An arginine projected from a strand of the target, a DUF1827 family protein from an unclassified Ligilactobacillus, within a site rich in threonines and aliphatic side chains. The binder was an antibody Fv, with its heavy chain (HC) and light chain (LC) each numbered sequentially. All structures and binding outcomes described here were computed, not measured.

Target: MHLVDVTNSYADQIHRELVTTPLRFIQVYTLGNSLVTHRRGATEDTVAITNRHRPVTPAELAYIREHLFAPTQSPVMARKGATITLTAERCA

Starting design: VH: EVQLVESGGGVVQPGGSLRLSCVASGFTFSNNFINWVRQAPGKGLEWVAFVLVKSNLDYYAESVRGRFTISRDDSKNTVFLQMDSLRPEDTAIYYCAKPGSGVGGRLLLNFLAHWGQGTLVTVSS VL: QSALTQPASVSGSPGQSITISCTGTSSDVSLFDFVSWYRQHPGEAPKAIIFDVSNRPSGISNRFSGSKFGNTASLTISGLQAEDEADYYCAAIDPVVRWLFGGGTKVTVL

Folding the sequences together gives this model.
């Protein structure tokens, strides 16, 4: 299971920009045939996952929690239709 | 120079079908989001659908789900919008639009930077 | 029945400032971290003038500025000019990158 970043050809440059600039972004990934978005707003990180063909799996959710949130974040899960969102207060 | 050129609009009766084309140039087609946005006469903008070209994933507004389908021909840098079961409320100018690219080729999904000039679809009897 | 509410029209005299509001529903505060604004002259495609609440794309005059408070974004046009007469749309992006547009505001220069 592997995230593919479809918004950025230069992962190291994007990481550097996120650390050093004010800090709203939208990144989009595929995880297999699931669409994953990471939105970093002014105060929150929101990760959404959706799949047009099947329910989102527990393995996908575990992967997202491990790879798109810091260990100190405690994301709250919500469901709207086929979409699951994980929202946490952003780390400094 | 980024260019998006729509075509395939016309007049059709309710229940009919049309296929719109969006021909793209001046950017890396495979790493992009292509959106369809429509505007009914005298009305505002309405997002219709997008395709994530790299992964063949497509998403639709609820108003068109099940009636509209995106497809593509990568050899011609073209996205299609197949519109079936057309209704009078689908009458609009249809634009294709895409996000911009920043330094290093990052897609800037925060706004739709590039728009075509649109193609008119009229659904009337 | 747009999810983003804009006034139908706003007017001002040349040289003045005007402000256009864009209000979402109370449930989507994070939605308003990614508001963009589009200007559309008659017969033309929309053109982005503001993104991420307050940022201007290259080539956009600093007479255009944006801000937000809670679920309300604002576009301000200072030094109003005849060419500013157009329709203006706010837009936001939902969690799965689907676009939501405001109903549009016609700006008239008196």
């Amino acid at each position: 299971m592997h995230l593919v970043d479809v918004t950025n050809s230069y992962a190291d440059q994007i990481h550097r920009e996120l650390v050093t600039t004010p800090l709203r972004f939208i990144q989009v990934y595929t995880l297999g045939n699931s669409l994953v978005t990471h939105r970093r707003g002014a105060t929150e990180d929101t990760v959404a996952i959706t799949n047009r063909h099947r329910p989102v799996t527990p393995a996908e959710l575990a992967y997202i929690r491990e790879h798109l949130f810091a260990p100190t974040q405690s994301p709250v899960m919500a469901r709207k239709g086929a979409t699951i969102t994980l929202t946490a207060e952003r780390c400094a | 120079e980024v260019q998006l050129v729509e075509s395939g609009g016309g007049v059709v009766q309710p229940g009919g079908s049309l296929r719109l084309s969006c021909v793209a140039s001046g950017f890396t087609f495979s790493n992009n989001f292509i959106n369809w946005v429509r505007q009914a006469p005298g009305k505002g903008l309405e997002w219709v659908a997008f395709v994530l070209v790299k992964s063949n994933l497509d998403y639709y507004a609820e108003s068109v789900r099940g009636r509209f389908t995106i497809s593509r021909d990568d050899s011609k840098n073209t996205v299609f919008l197949q519109m079936d079961s057309l209704r009078p409320e689908d009458t609009a100018i249809y634009y294709c639009a895409k996000p911009g690219s920043g330094v290093g080729g990052r897609l800037l999904l925060n706004f739709l930077a590039h728009w075509g000039q649109g193609t008119l679809v009229t659904v009337s009897s | 029945q747009s999810a983003l509410t804009q006034p139908a029209s706003v007017s001002g005299s040349p040289g003045q400032s005007i402000t256009i509001s864009c209000t979402g529903t109370s449930s989507d505060v994070s939605l308003f971290d990614f508001v963009s604004w589009y200007r559309q002259h008659p017969g033309e495609a929309p053109k982005a003038i503001i993104f991420d609440v307050s940022n201007r794309p290259s080539g956009i005059s600093n007479r255009f500025s944006g801000s937000k408070f809670g679920n309300t974004a604002s576009l301000t046009i200072s030094g109003l000019q005849a060419e500013d007469e157009a329709d203006y749309y706010c837009a936001a992006i939902d969690p799965v990158v689907r676009w939501l547009f405001g109903g549009g505001t016609k700006v008239t220069v008196l």

At the start, the LC loops surrounded that arginine, target Arg39, and reached target Arg24, Ile26 and Thr37. The HC loops met target Val6 to Asn8, Val28, Leu35 and Arg52. Each candidate was made from, and compared with, the best design so far, called the working design.

## Candidate 1: LC I93F

Per the model, LC I93F probably lowered affinity sharply. LC Ile93 had hydrogen-bonded to target Arg39 through its backbone, and with phenylalanine no reliable complex emerged. Since either residue could offer that backbone, the likelier trouble was fitting a rigid ring into the space.

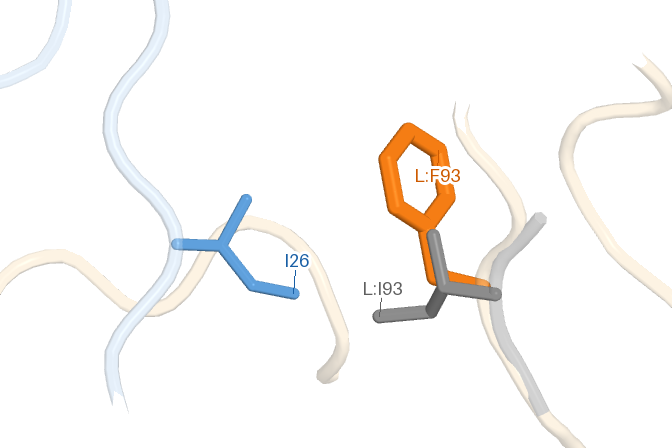
LC I93F laid onto the earlier pose, with the old side chain in gray, the new one in orange and target Ile26 in blue. Throughout, dashed lines are the polar contacts of just the one model drawn; only those that persist from model to model count as bonds in the text.

## Candidate 2: LC D33L

LC D33L was a heavy loser in predicted binding. LC Asp33 had formed a salt bridge with target Arg24, lain against Gly41 and Ala42, and hydrogen-bonded to the Ala42 backbone. The leucine variant could not be placed with confidence, suggesting that this loop suited a short, polar partner.

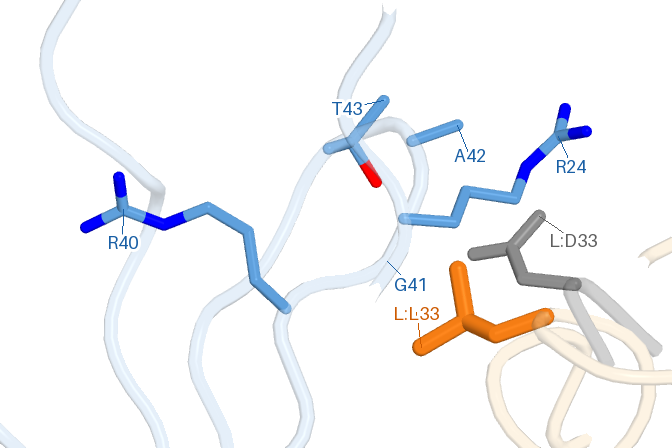
LC D33L laid onto the earlier pose, beside target Arg24, Gly41 and Ala42.

## Candidate 3: LC P95Y

With LC P95Y, the complex was expected to form more readily. Tyrosine kept proline's backbone hydrogen bond to target Thr37 and added packing against Arg39, Thr46, Ala48 and Thr85. Its broad ring plausibly covered strand surface beyond proline's reach. This became the working design.

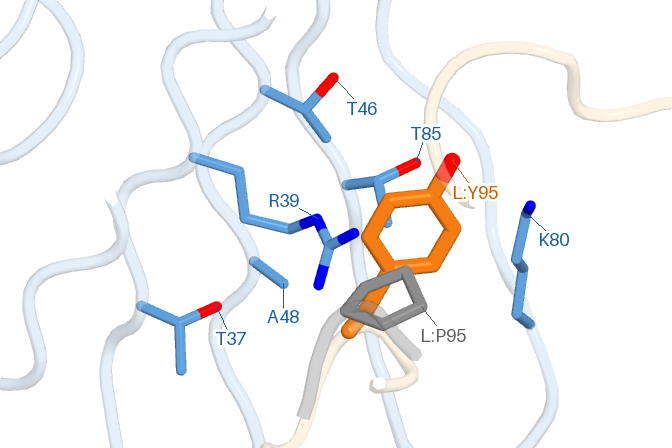
LC P95Y among target Thr37, Arg39, Thr46, Ala48 and Thr85.

## Candidate 4: LC Y95T

Carrying LC Y95T, the binder was predicted to be weaker than the working design. The backbone bond to target Thr37 survived, but the ring's packing vanished. Like proline, threonine appeared too small to span the patch, and tyrosine stayed.

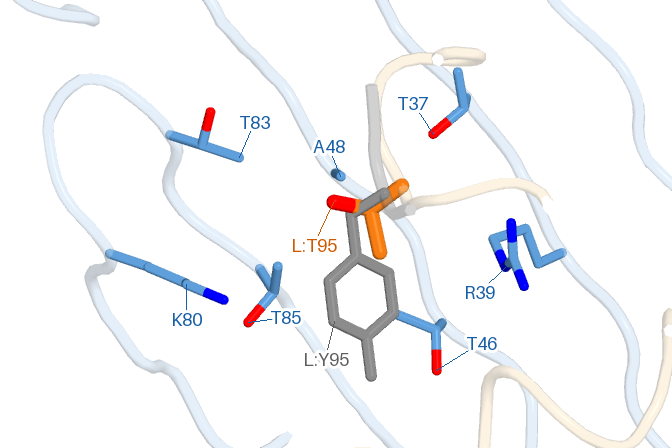
LC Y95T with target Thr37, Arg39, Thr46 and Thr85.

## Candidate 5: HC D58E, LC L31D and Y95A

HC D58E with LC L31D and Y95A merited a look because the set impaired modelled binding. HC Glu58 preserved the bonds to target Arg52, and LC Asp31 turned a glancing contact with target Arg39 into a salt bridge. LC Ala95, however, only grazed the tyrosine's patch. That loss was the likeliest cause, given the threonine result.

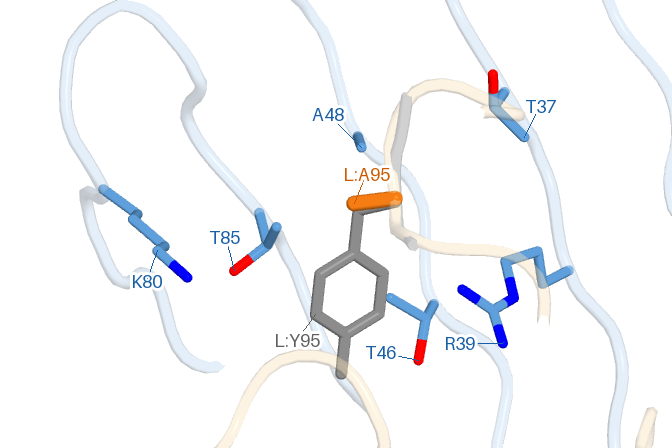
LC Y95A with target Thr37, Arg39, Ala48 and Thr85.

## Candidate 6: HC G104F

Variant HC G104F showed essentially no change in computed affinity. Glycine had brushed target Ser9 and Tyr10, whereas phenylalanine rested against Tyr10. HC Asn31 gained contact with target Ser9, but HC Leu109 left target Thr7. These shifts may have cancelled, and the swap was not kept.

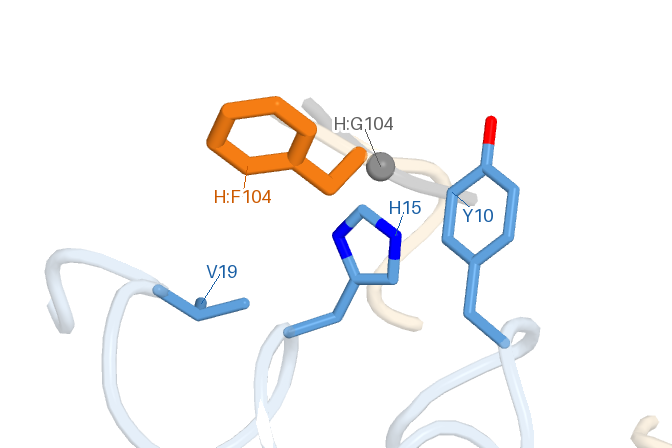
HC G104F near target Tyr10, His15 and Val19.

## Candidate 7: HC Y59H and G104N

According to the model, HC Y59H and G104N together probably reduced affinity. HC Tyr59 had lain against target Leu35, Thr50 and Arg52, while histidine only skimmed the first two. HC Asn104 remained as marginal as glycine. Thinner packing was the visible difference, but neither swap could be blamed alone.

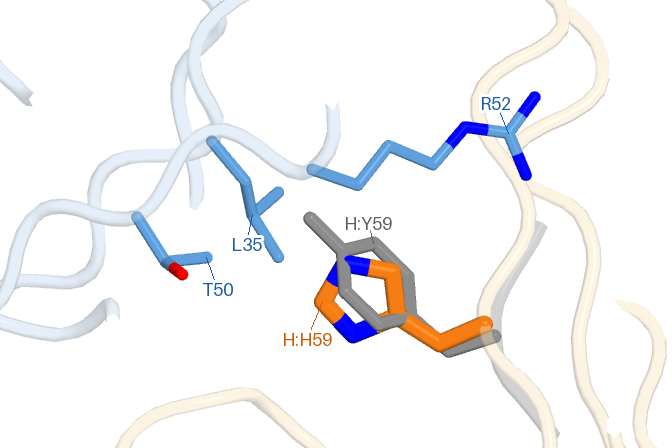
HC Y59H beside target Leu35, Thr50 and Arg52.

## Candidate 8: LC F32Y and V97L

LC F32Y with V97L was a winner in predicted binding, and both entered the working design. Neither ring at LC 32 made steady target contact. LC Leu97 settled against target Val28 and Thr37, which valine had scarcely reached, so its extra length plausibly helped. Hydrogen bonds also appeared from LC Ser30 to target Glu44 and from the LC Leu31 backbone to target Arg39.

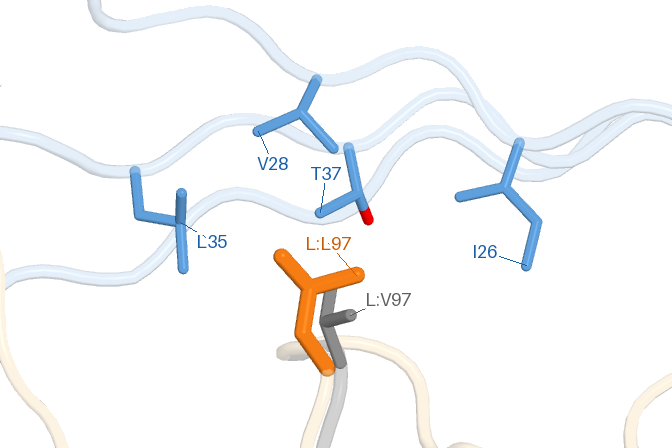
LC V97L facing target Ile26, Val28, Leu35 and Thr37.

## Candidate 9: LC D28Q and D33Y

After LC D28Q and D33Y, the complex was expected to form far less readily, and no dependable arrangement was found. LC Asp28 had paired with target Lys80, while LC Asp33 had fitted against target Arg24, Gly41 and Ala42. The result echoed leucine at LC 33, although removing two charges at once left the cause uncertain.

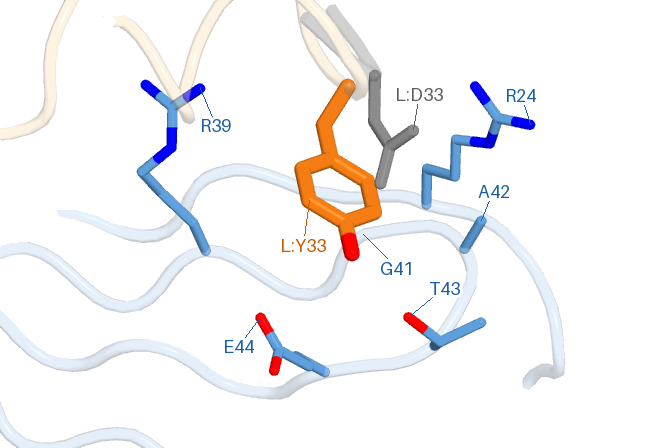
LC D33Y laid onto the earlier pose, near target Arg24, Gly41 and Ala42.

## Candidate 10: HC L107M and LC S30I

Carrying HC L107M and LC S30I, the binder was predicted to be little different, and the working design stood. Methionine still lay on target Thr7 but lacked leucine's backbone bond to it. Isoleucine exchanged serine's hydrogen bond to target Glu44 for packing on Arg39, Gly41 and Glu44. Contacts shifted elsewhere too, and new packing may have offset the losses.

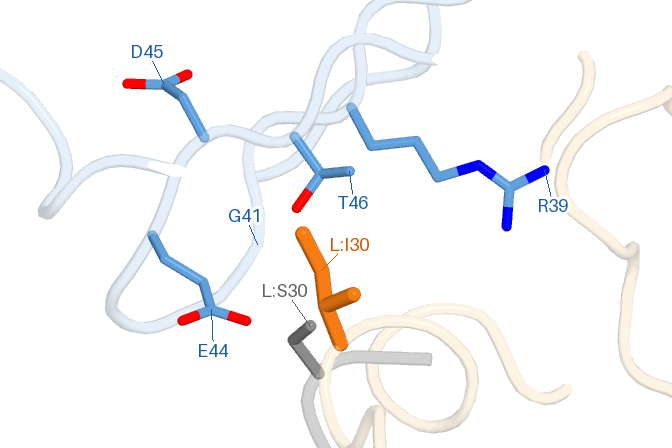
LC S30I with target Arg39, Gly41 and Glu44.

## Candidate 11: HC R106M and LC D28Y

HC R106M with LC D28Y was of interest because the pair weakened modelled binding. Packing at HC 106 moved from target Thr7 to Asn8. LC Tyr28 gave up the salt bridge to target Lys80 without finding another partner, and LC Leu31 lost its bond to target Arg39. These polar losses offered a possible explanation.

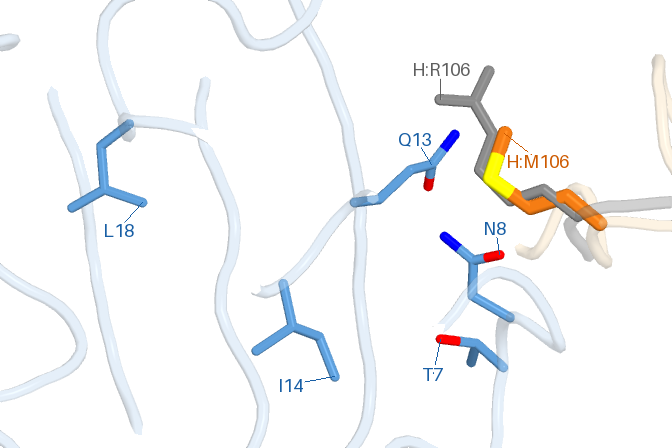
HC R106M near target Thr7 and Asn8.

## Candidate 12: LC L31G and L97V

The variant with LC L31G and L97V showed a loss in computed affinity. Glycine dropped the backbone bond to target Arg39, valine barely reached target Val28 and Thr37, and LC Ser30 released target Glu44. A more flexible loop, a shorter hydrophobic side chain or both could have been responsible.

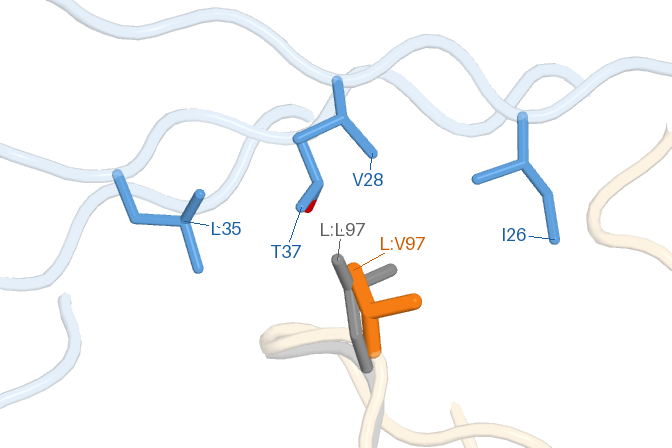
LC L97V opposite target Val28 and Thr37.

## Candidate 13: HC V103P and LC F34Y

Per the model, HC V103P with LC F34Y probably left affinity unaltered. HC 103 had no lasting target contact before or after. LC Tyr34 kept much of phenylalanine's packing and added hydrogen bonds to the backbones of target Phe25 and Arg40. Those bonds may only have repaid the cost of taking a hydroxyl out of water. Neither swap was retained.

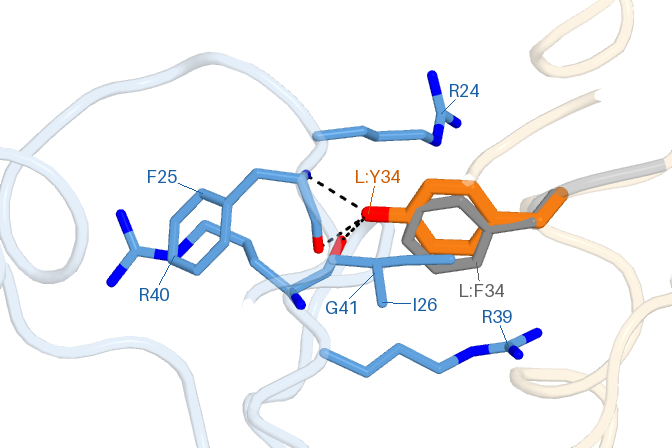
LC F34Y among target Arg24, Phe25, Ile26, Arg39 and Arg40.

## Candidate 14: HC S55Y and L107N

HC S55Y with L107N was neutral for predicted binding and was set aside. HC Tyr55 reached target Val4 and Val6, where serine had merely brushed Thr30, but HC Asn107 surrendered leucine's hold on target Thr7. HC Lys54 and Leu57 also slipped off target Val6 and Leu35, respectively. Gains and losses apparently balanced.

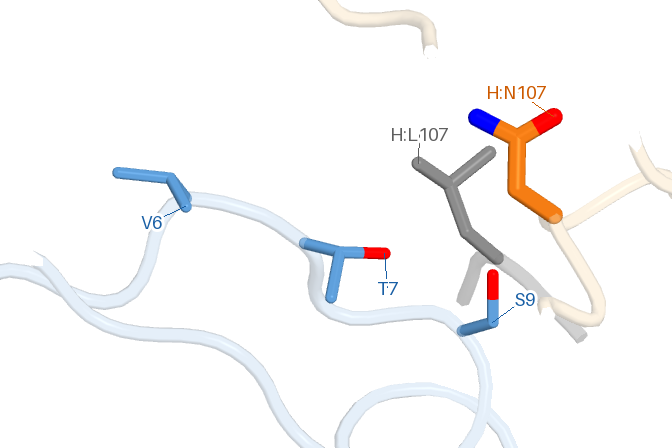
HC L107N beside target Val6, Thr7 and Ser9.

## Candidate 15: LC D28F and D33E

With LC D28F and D33E, the complex was expected to form less readily. LC Phe28 lost the salt bridge to target Lys80. LC Glu33 paired with target Arg24 but no longer engaged Ala42, and the hydrogen bonds from LC Ser30 and Leu31 disappeared. Charge alone may not have replaced aspartate's close fit, though the second swap clouded that reading.

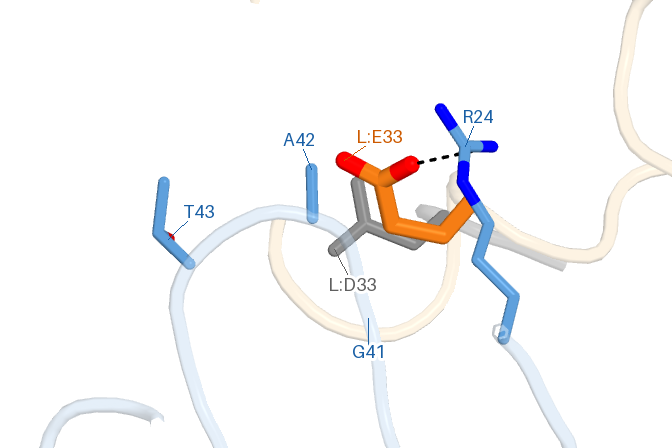
LC D33E with target Arg24, Gly41 and Ala42.

## Candidate 16: HC Y59D and L107M, LC F34L

Carrying HC Y59D, HC L107M and LC F34L, the binder was predicted to be stronger, and all three joined the working design. HC Asp59 gave up packing on target Leu35 and Thr50 and only just met Arg52. HC Met107 again touched target Thr7 without the backbone bond, and HC Leu109 left target Val28. LC Leu34 covered less than phenylalanine but kept target Arg24, Ile26 and Arg39, while LC Ile93 newly reached Ile26.

The contacts did not readily explain the gain. A closer fit around target Ile26, or attraction between HC Asp59 and target Arg52, might have contributed.

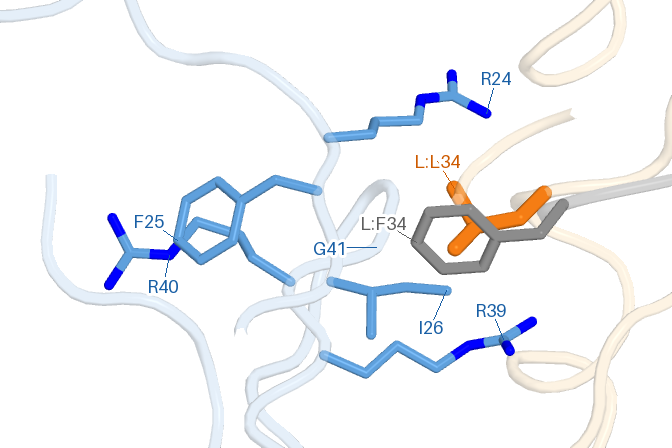
LC F34L against target Arg24, Ile26 and Arg39.

## Candidate 17: LC L97D

LC L97D deserved attention because it severely impaired modelled binding. Leucine had rested on target Val28 and Thr37, and the aspartate variant yielded no trustworthy complex. Burying a carboxylate against this uncharged, largely nonpolar patch was probably too costly.

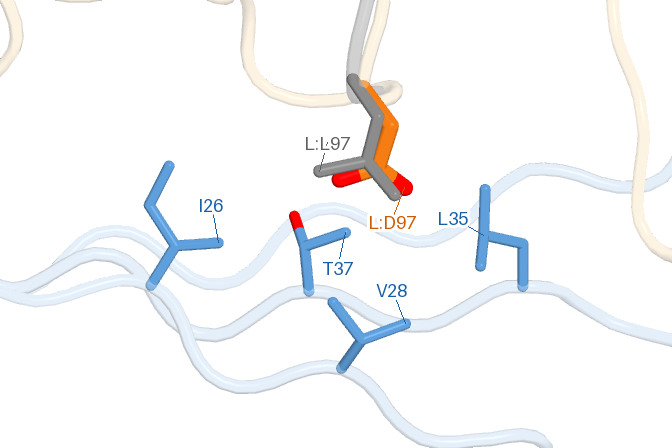
LC L97D laid onto the earlier pose, facing target Ile26, Val28, Leu35 and Thr37.

## The final design and the target's preferences

Candidate 16 was the best overall, with predicted binding far better than at the start. It carried HC Y59D and L107M together with LC F32Y, F34L, P95Y and V97L.

Final design: VH: EVQLVESGGGVVQPGGSLRLSCVASGFTFSNNFINWVRQAPGKGLEWVAFVLVKSNLDDYAESVRGRFTISRDDSKNTVFLQMDSLRPEDTAIYYCAKPGSGVGGRMLLNFLAHWGQGTLVTVSS VL: QSALTQPASVSGSPGQSITISCTGTSSDVSLYDLVSWYRQHPGEAPKAIIFDVSNRPSGISNRFSGSKFGNTASLTISGLQAEDEADYYCAAIDYVLRWLFGGGTKVTVL

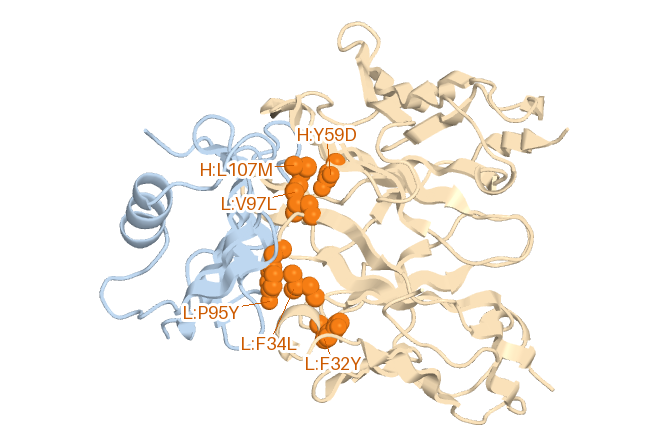
The whole final complex, with the target in pale blue, the binder in pale orange and side chains that differ from the start as orange spheres.

The predictions favored an interface built around the LC. On the target's strands, they preferred a broad aromatic residue at LC 95, over target Arg39, Thr46 and Thr85, and leucine at LC 97, against target Val28 and Thr37. Near target Ile26, isoleucine suited LC 93, while LC 34 accepted leucine or a ring. Aspartate at LC 33 fitted between target Arg24 and Ala42. Aspartate also seemed worth keeping at LC 28, although it was never swapped alone and ended near the like charge of target Glu44.

The HC supplied hydrophobic contacts from Leu52, Leu57, Met107 and Leu109, along with a salt bridge from Asp58 to target Arg52. Candidates with new rings at HC 55 or 104 brought no net predicted benefit. The predictions argued most clearly against a ring at LC 93, small residues at LC 95, a negative charge at LC 97 and bulky, uncharged replacements for LC Asp33.